The starting design is a 66-residue helical minibinder that lays its second and third helices against a toxin from Pseudomonadota, while the loop between them runs along a target strand.

Target: MPHKVLLLPAAGRDLDAIAVATMQQWGTAQARHYLAAMRASISSLADFPLRNPVYRSEGREFRQLLCGHHLVFYLVVEDTVQIIRILHERMDIDRHL

Starting design: MPFSKRDLKYAKQWKKAKDDGDDDKATKAFRAVVLSHFGVADDEVVNIADYIMMYMEIAEKLDELF

This is the structural model for those sequences.
Amino acid sequence: MPHKVLLLPAAGRDLDAIAVATMQQWGTAQARHYLAAMRASISSLADFPLRNPVYRSEGREFRQLLCGHHLVFYLVVEDTVQIIRILHERMDIDRHL
Amino acid sequence: MPFSKRDLKYAKQWKKAKDDGDDDKATKAFRAVVLSHFGVADDEVVNIADYIMMYMEIAEKLDELF
């Protein structure tokens, strides 16, 4: 059975900001393209969520997935992938996790 | 599905904030359009594929509106 891929509240707010920033910077058409690519990449976690590298921060472990300019941090809990944060690759990741 | 009166109120807030360069207000207004249009609670945990599809639909509608 494929994993459910769920967006936790903080990651939802990250996505809000990404959508607005990309529309502001690149226009709606390019933003839709970027979001569609992100959707496809994150949806792929349903099948093999443990293939991606582990990122360790302050004694915690997360899985990470690179989507364009953003890193998607997630946990695998039973049959569920929980998206914790979606952070720009240039951010201080440890400060924002 | 067309925007409701509530959706339009938030969409106008988004447009003003975007034009003002106020990213924080634009982000909050954009989220308000999405949640209002699709009937999603602010603290609801959602399937990410569905949520991104909702964003893409709202982005298209806002582009058509303005």
């Amino acid at each position: 059975m494929p994993h459910k891929v769920l967006l936790l509240p903080a990651a939802g707010r990250d996505l809000d900001a990404i959508a607005v920033a990309t529309m502001q910077q690149w226009g709606t058409a390019q933003a839709r393209h970027y979001l569609a690519a992100m959707r496809a990449s994150i949806s792929s976690l349903a099948d093999f969520p443990l293939r991606n590298p582990v990122y360790r921060s302050e004694g915690r472990e997360f899985r990470q997935l690179l989507c364009g300019h953003h890193l998607v941090f997630y946990l695998v809990v039973e049959d569920t992938v929980q998206i914790i944060r979606i952070l720009h690759e240039r951010m201080d990741i440890d400060r924002h996790l | 599905m067309p925007f409701s009166k509530r959706d339009l109120k938030y969409a106008k807030q988004w447009k003003k904030a975007k034009d003002d360069g106020d990213d924080d207000k634009a982000t909050k207004a954009f989220r308000a359009v999405v949640l209002s249009h699709f009937g999603v609670a602010d603290d609801e945990v959602v399937n990410i594929a569905d949520y991104i599809m909702m964003y893409m639909e709202i982005a298209e509608k806002l582009d058509e509106l303005f």

The binder's Val46 and Ile48 make backbone hydrogen bonds to that strand, Ile52 sits among the target's helices, and Arg31, Tyr51 and Tyr55 converge on target Asp16. All structures and binding outcomes here are computed, not measured. Each step makes substitutions in the template, the best binder so far, and is judged against it.

We begin with D23L in helix 2, where the aspartate has no steady partner on the target. The short version for D23L: likely better binding in the model, so it enters the template. Leu23 rests against target Gln24, probably extending the buried surface, although helix 3 gives up some packing.

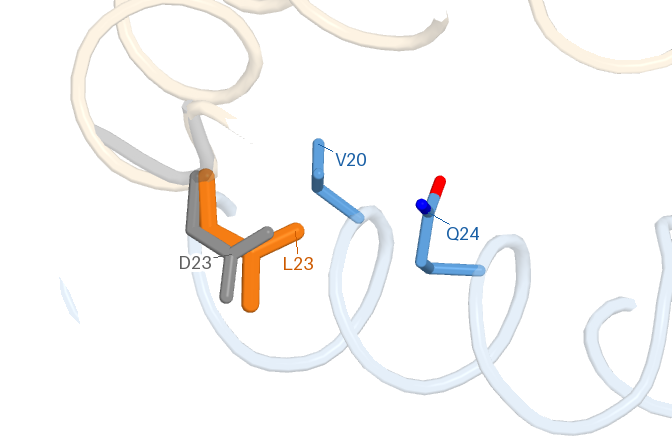
D23L near target Val20 and Gln24, with the old side chain gray, the new one orange and target residues blue. Here and below, any dashes link polar atoms that lie close in one sampled model; the description keeps to bonds found in a majority of the models.

Next come I48G and M53D in helix 3. Ile48 touches target Val5, Leu7 and Ile42, and Met53 lies against target Arg39. Consequence of the pair: greatly strengthened predicted binding, and both are kept. Gly48 retains the backbone bond to target Val5, while Asp53 forms a salt bridge with target Arg39. The charge pair may help, as may relief of crowding by the strand, but this step cannot separate them.

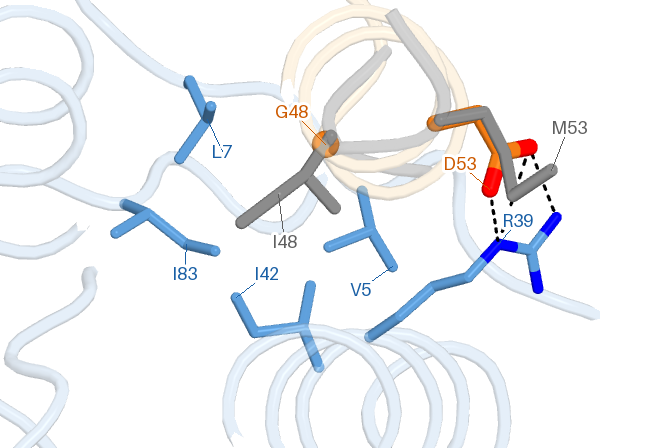
I48G and M53D with target Val5, Leu7, Arg39, Ile42 and Ile83.

K18H changes a helix 1 lysine that grazes target Gln24, and A49L a helix 3 alanine against target Arg39. With these, the binder is predicted to bind less avidly, so the template stands. His18 hydrogen-bonds to target Gln24 and Leu49 reaches target Ile42 and Ser43, but Ile52 loses target Leu15 and Met38. The peripheral gains perhaps come at the expense of central packing.

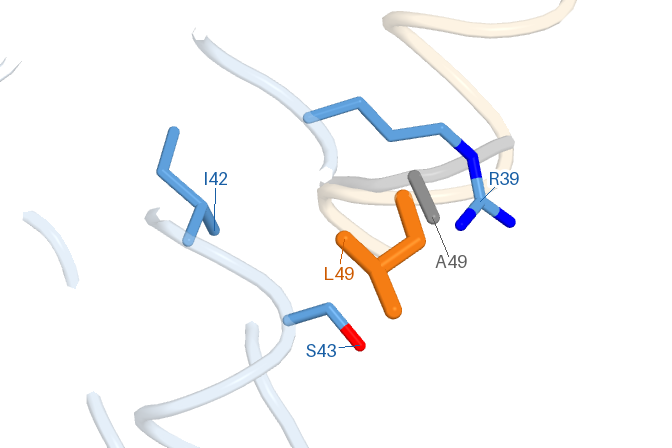
A49L with target Arg39, Ile42 and Ser43.

R31F replaces the helix 2 arginine salt-bridged to target Asp16. Alongside it, Y51H replaces a helix 3 tyrosine that hydrogen-bonds to the same aspartate and touches target Leu7, Gly12 and Leu15. Basically, the pair pushes predicted binding sharply downward and is dropped. No reliable complex emerges, so I can only infer that disturbing two partners of one carboxylate is costly.

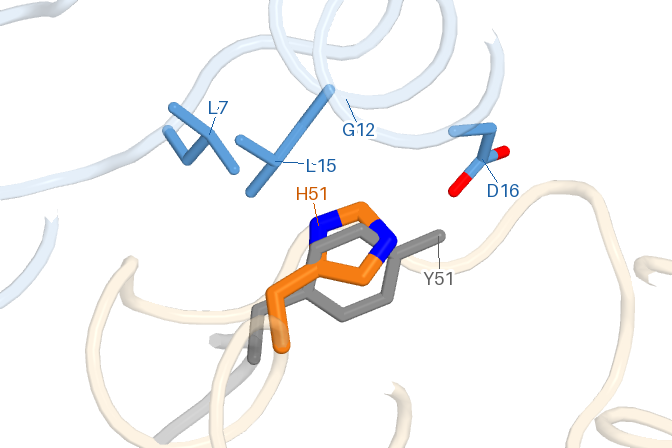
Y51H with target Leu7, Gly12, Leu15 and Asp16.

R31Y changes that arginine again, now with D63T, where the aspartate meets target Thr28 near the end of helix 3. The short version: much worse predicted binding, and neither is kept. The binder cannot be placed with confidence. Tyrosine lacks the charge to pair with target Asp16, a plausible cause, though Thr63 may contribute.

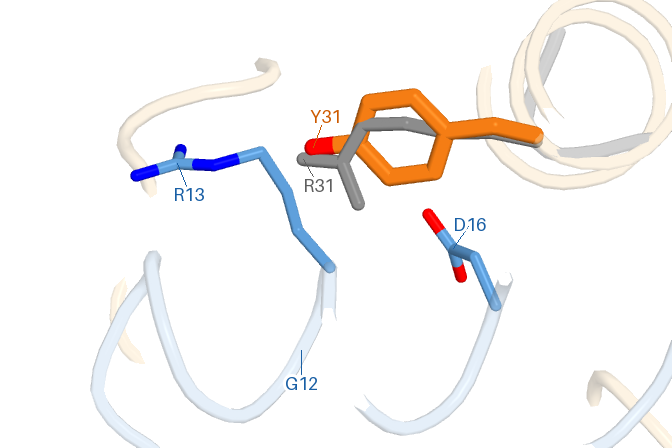
R31Y with target Gly12, Arg13 and Asp16.

R31Y is then combined with A49E, altering the residues that face target Asp16 and Arg39, respectively. Consequence: severely weakened binding in the model, and the template stays. Again there is no trustworthy arrangement to inspect. The common thread in these three steps is an aromatic ring replacing Arg31, which implicates that position without isolating it.

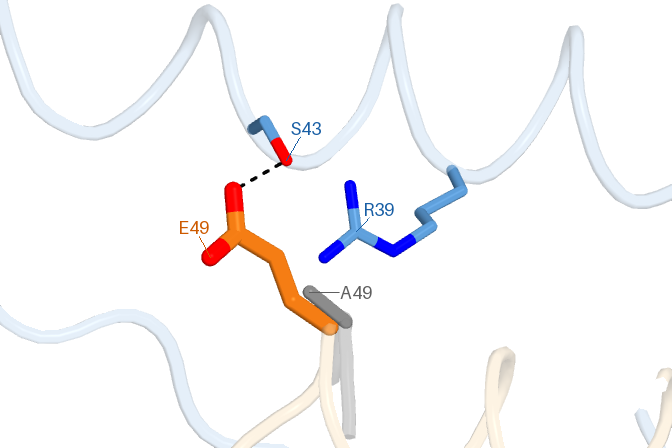
A49E with target Arg39 and Ser43.

R31K comes alone, replacing an arginine that pairs with target Asp16 but also lies near the like charge of target Arg13. With R31K, the binder is expected to bind about as before, and the template keeps arginine. Lys31 preserves the salt bridge, suggesting that positive charge matters more here than the exact side chain.

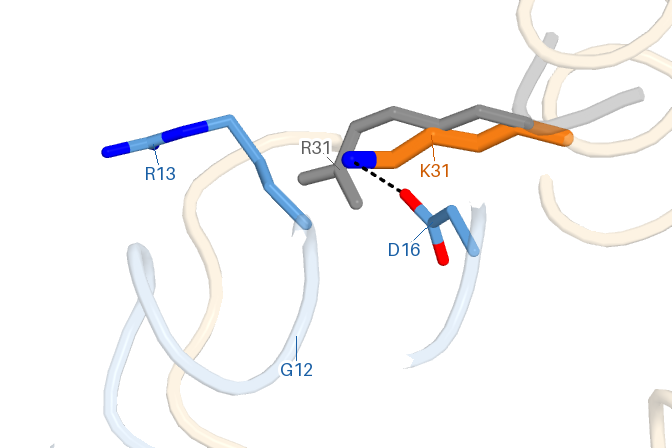
R31K with target Gly12, Arg13 and Asp16.

F30D swaps out a helix 2 ring lying on target Val20 and Met23, while A49T alters the alanine beside target Arg39. Basically, these push computed binding downward, and both are discarded. Asp30 holds only target Val20, and Thr49 adds target Ser43. A carboxylate probably suits that greasy patch poorly, though the larger residue at 49 could also cost something.

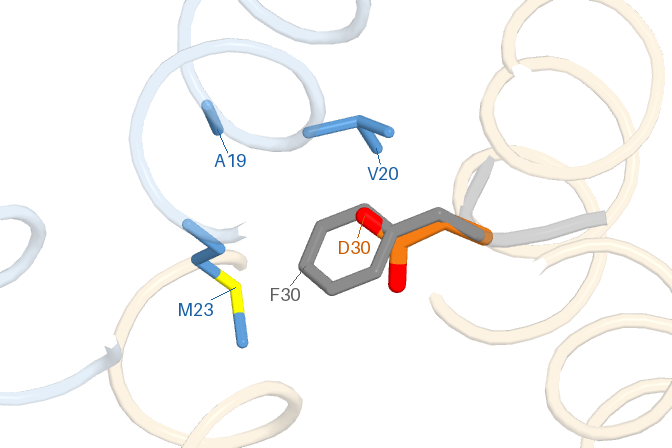
F30D with target Ala19, Val20 and Met23.

T27I, D53I and E60N arrive together. Thr27 in helix 2 touches target Asp16, Ala17 and Val20, while Asp53 and Glu60 in helix 3 form salt bridges with target Arg39 and Arg32, respectively. The short version for the trio: far worse predicted binding, so none carries forward. Ile27 keeps the same neighbors, Ile53 merely leans on its arginine, Asn60 hydrogen-bonds to its own, and Leu23 leaves target Gln24. Both bridges are gone, and I suspect the one from Asp53 matters more, though nothing isolates it.

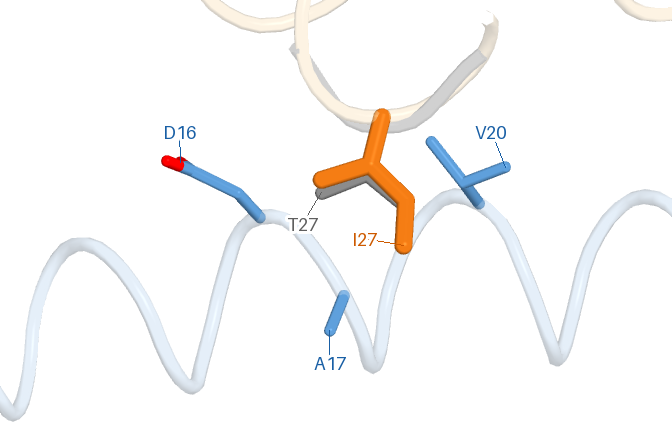
T27I with target Asp16, Ala17 and Val20.

Now take K18M, Y55I and E60I. Lys18 brushes target Gln24, and Glu60 pairs with target Arg32. Tyr55 in helix 3 touches target Leu15 and Ala19 and hydrogen-bonds to target Asp16. Consequence of the three: much stronger predicted binding, and this becomes the template. Met18 lies on target Met23 and Gln24, with a backbone hydrogen bond to the latter. Ile55 fits against target Leu15 and Leu35, and Ile60 against target Arg32. Together, the nonpolar contacts seem to more than repay the lost polar ones.

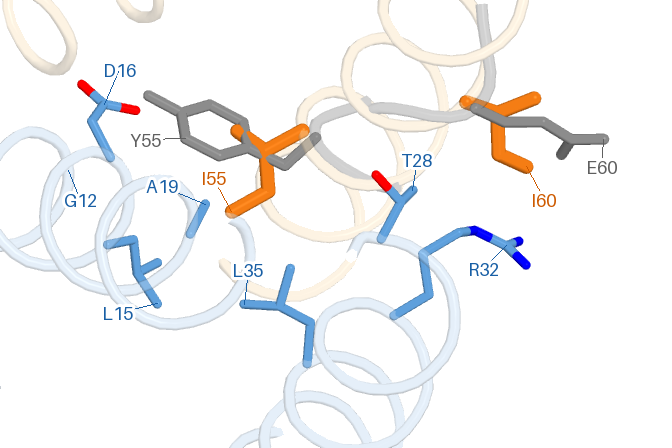
Y55I and E60I with target Gly12, Leu15, Asp16, Ala19, Thr28, Arg32 and Leu35.

A26I enlarges a helix 2 alanine that scarcely reaches target Val20. V46Y changes the loop valine, which meets target Leu7 through both packing and a backbone bond. With these, the binder is predicted to hold the target less avidly, and both are set aside. Ile26 gains target Val20 and Gln24, but Tyr46 keeps only the backbone bond, and Met18 loses its hydrogen bond and its contact with target Met23. The added bulk may unsettle existing contacts.

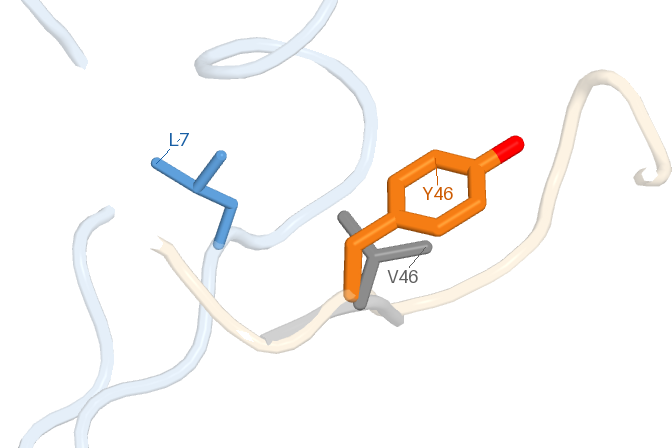
V46Y with target Leu7.

N47D alters a loop asparagine that only skims target Val5 and Leu6. Basically, N47D moves predicted binding nowhere, and the template is unchanged. Asp47 is equally detached, presumably leaving its charge in solvent.

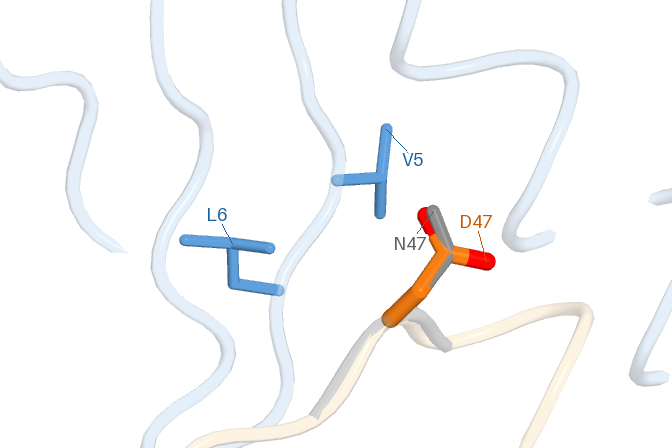
N47D with target Val5 and Leu6.

T27Y and M56Q change the threonine on target Asp16 and Ala17 and a helix 3 methionine on target Leu35 and Ala36. The short version: likely no change in computed binding, so neither is adopted. Tyr27 adds target Val20 and Gln56 hydrogen-bonds to the backbone of target Arg32, while Tyr51 and Ile55 lose some packing. Gains and losses may cancel.

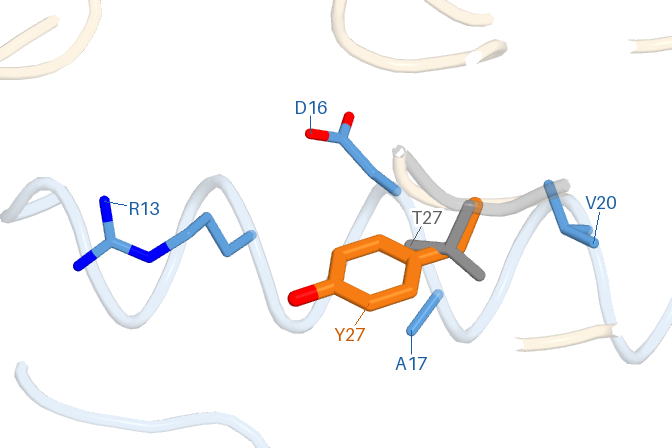
T27Y with target Arg13, Asp16, Ala17 and Val20.

L23R, V46S and, in helix 3, A59S replace residues touching target Gln24, Leu7 and Met23, respectively. Consequence: preserved binding in the model, and the template stays. Arg23 hydrogen-bonds to target Gln24, and Ser59 to target Arg32. Ser46 sheds its packing but keeps the backbone bond. These sites apparently tolerate polar side chains, at least in combination.

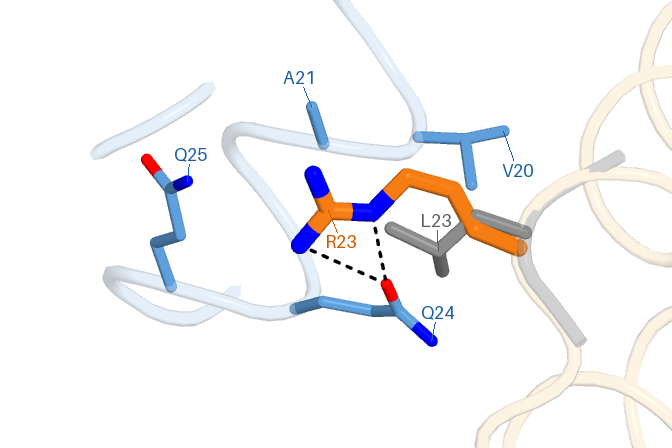
L23R with target Val20, Ala21, Gln24 and Gln25.

W14Y, G48A and I52L follow. Trp14 in helix 1 touches target Met23, Gly48 bonds to target Val5, and Ile52 nestles among target Leu15, Leu35, Met38 and Arg39. With all three, the binder is expected to bind much as before, and none is retained. Tyr14 hardly reaches the target, Ala48 adds packing against target Val5 and Leu7, and Leu52 loses only target Met38. The swaps are probably conservative enough to preserve the fit.

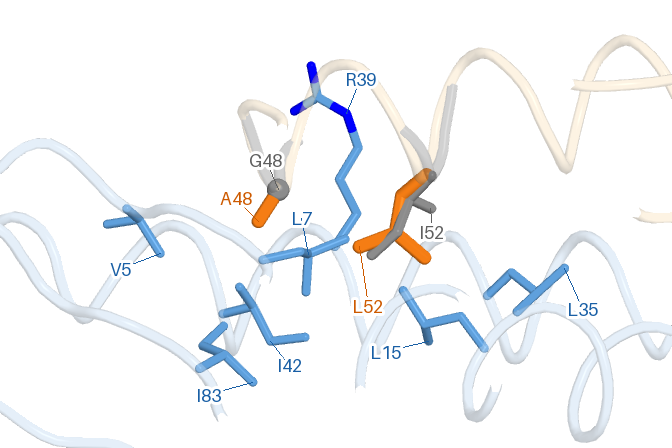
I52L and G48A with target Val5, Leu7, Leu15, Leu35, Arg39, Ile42 and Ile83.

R31K returns with A59R. Arg31 now touches target Arg13 while bridging to target Asp16, and Ala59 sits on target Met23. Basically, the pair pushes expected binding downward and is dropped. Arg59 reaches target Leu35, which Ile55 loses. Lys31 makes no salt bridge this time, and the one between loop residue Asp42 and target Arg13 also goes. Since lysine alone is tolerated on an earlier template, crowding by Arg59 is the likelier cause.

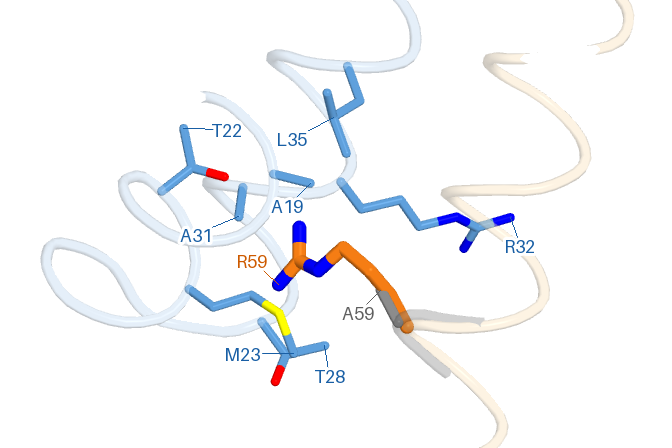
A59R with target Ala19, Thr22, Met23, Thr28, Ala31, Arg32 and Leu35.

The best design of the series carries K18M, D23L, I48G, M53D, Y55I and E60I. It is predicted to bind far better than the start, with a confidently modelled interface.

Its sequence: MPFSKRDLKYAKQWKKAMDDGDLDKATKAFRAVVLSHFGVADDEVVNGADYIDMIMEIAIKLDELF

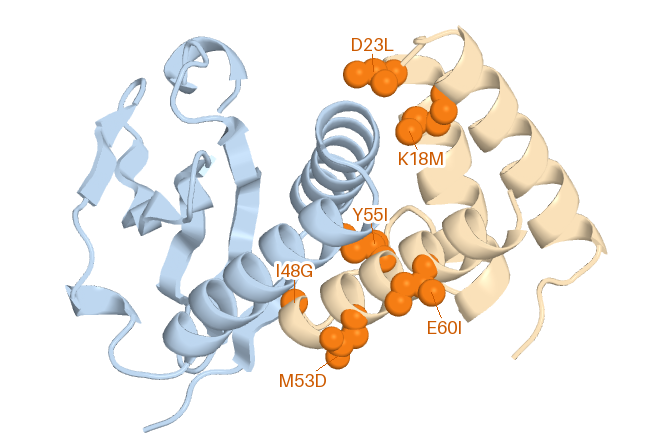
The final complex, with the target pale blue, the binder pale orange and side chains that differ from the start as orange spheres.

For this target, the predictions favor a nonpolar center flanked by matched charges. On the binder, that means aliphatic residues at 52 and 55 against target Leu15 and Leu35, Phe30 over target Val20, and hydrophobic residues at 18, 23 and 60 around the rim. They favor a positive residue at 31 and Tyr51 facing target Asp16, and aspartate at 53 facing target Arg39. The backbone at 46 and 48 should pair with the target strand, with a small side chain at 48. They lean against aromatics at 31, an acid at 30 and extra bulk at 49 or 59, although each of those warnings rests on combined substitutions.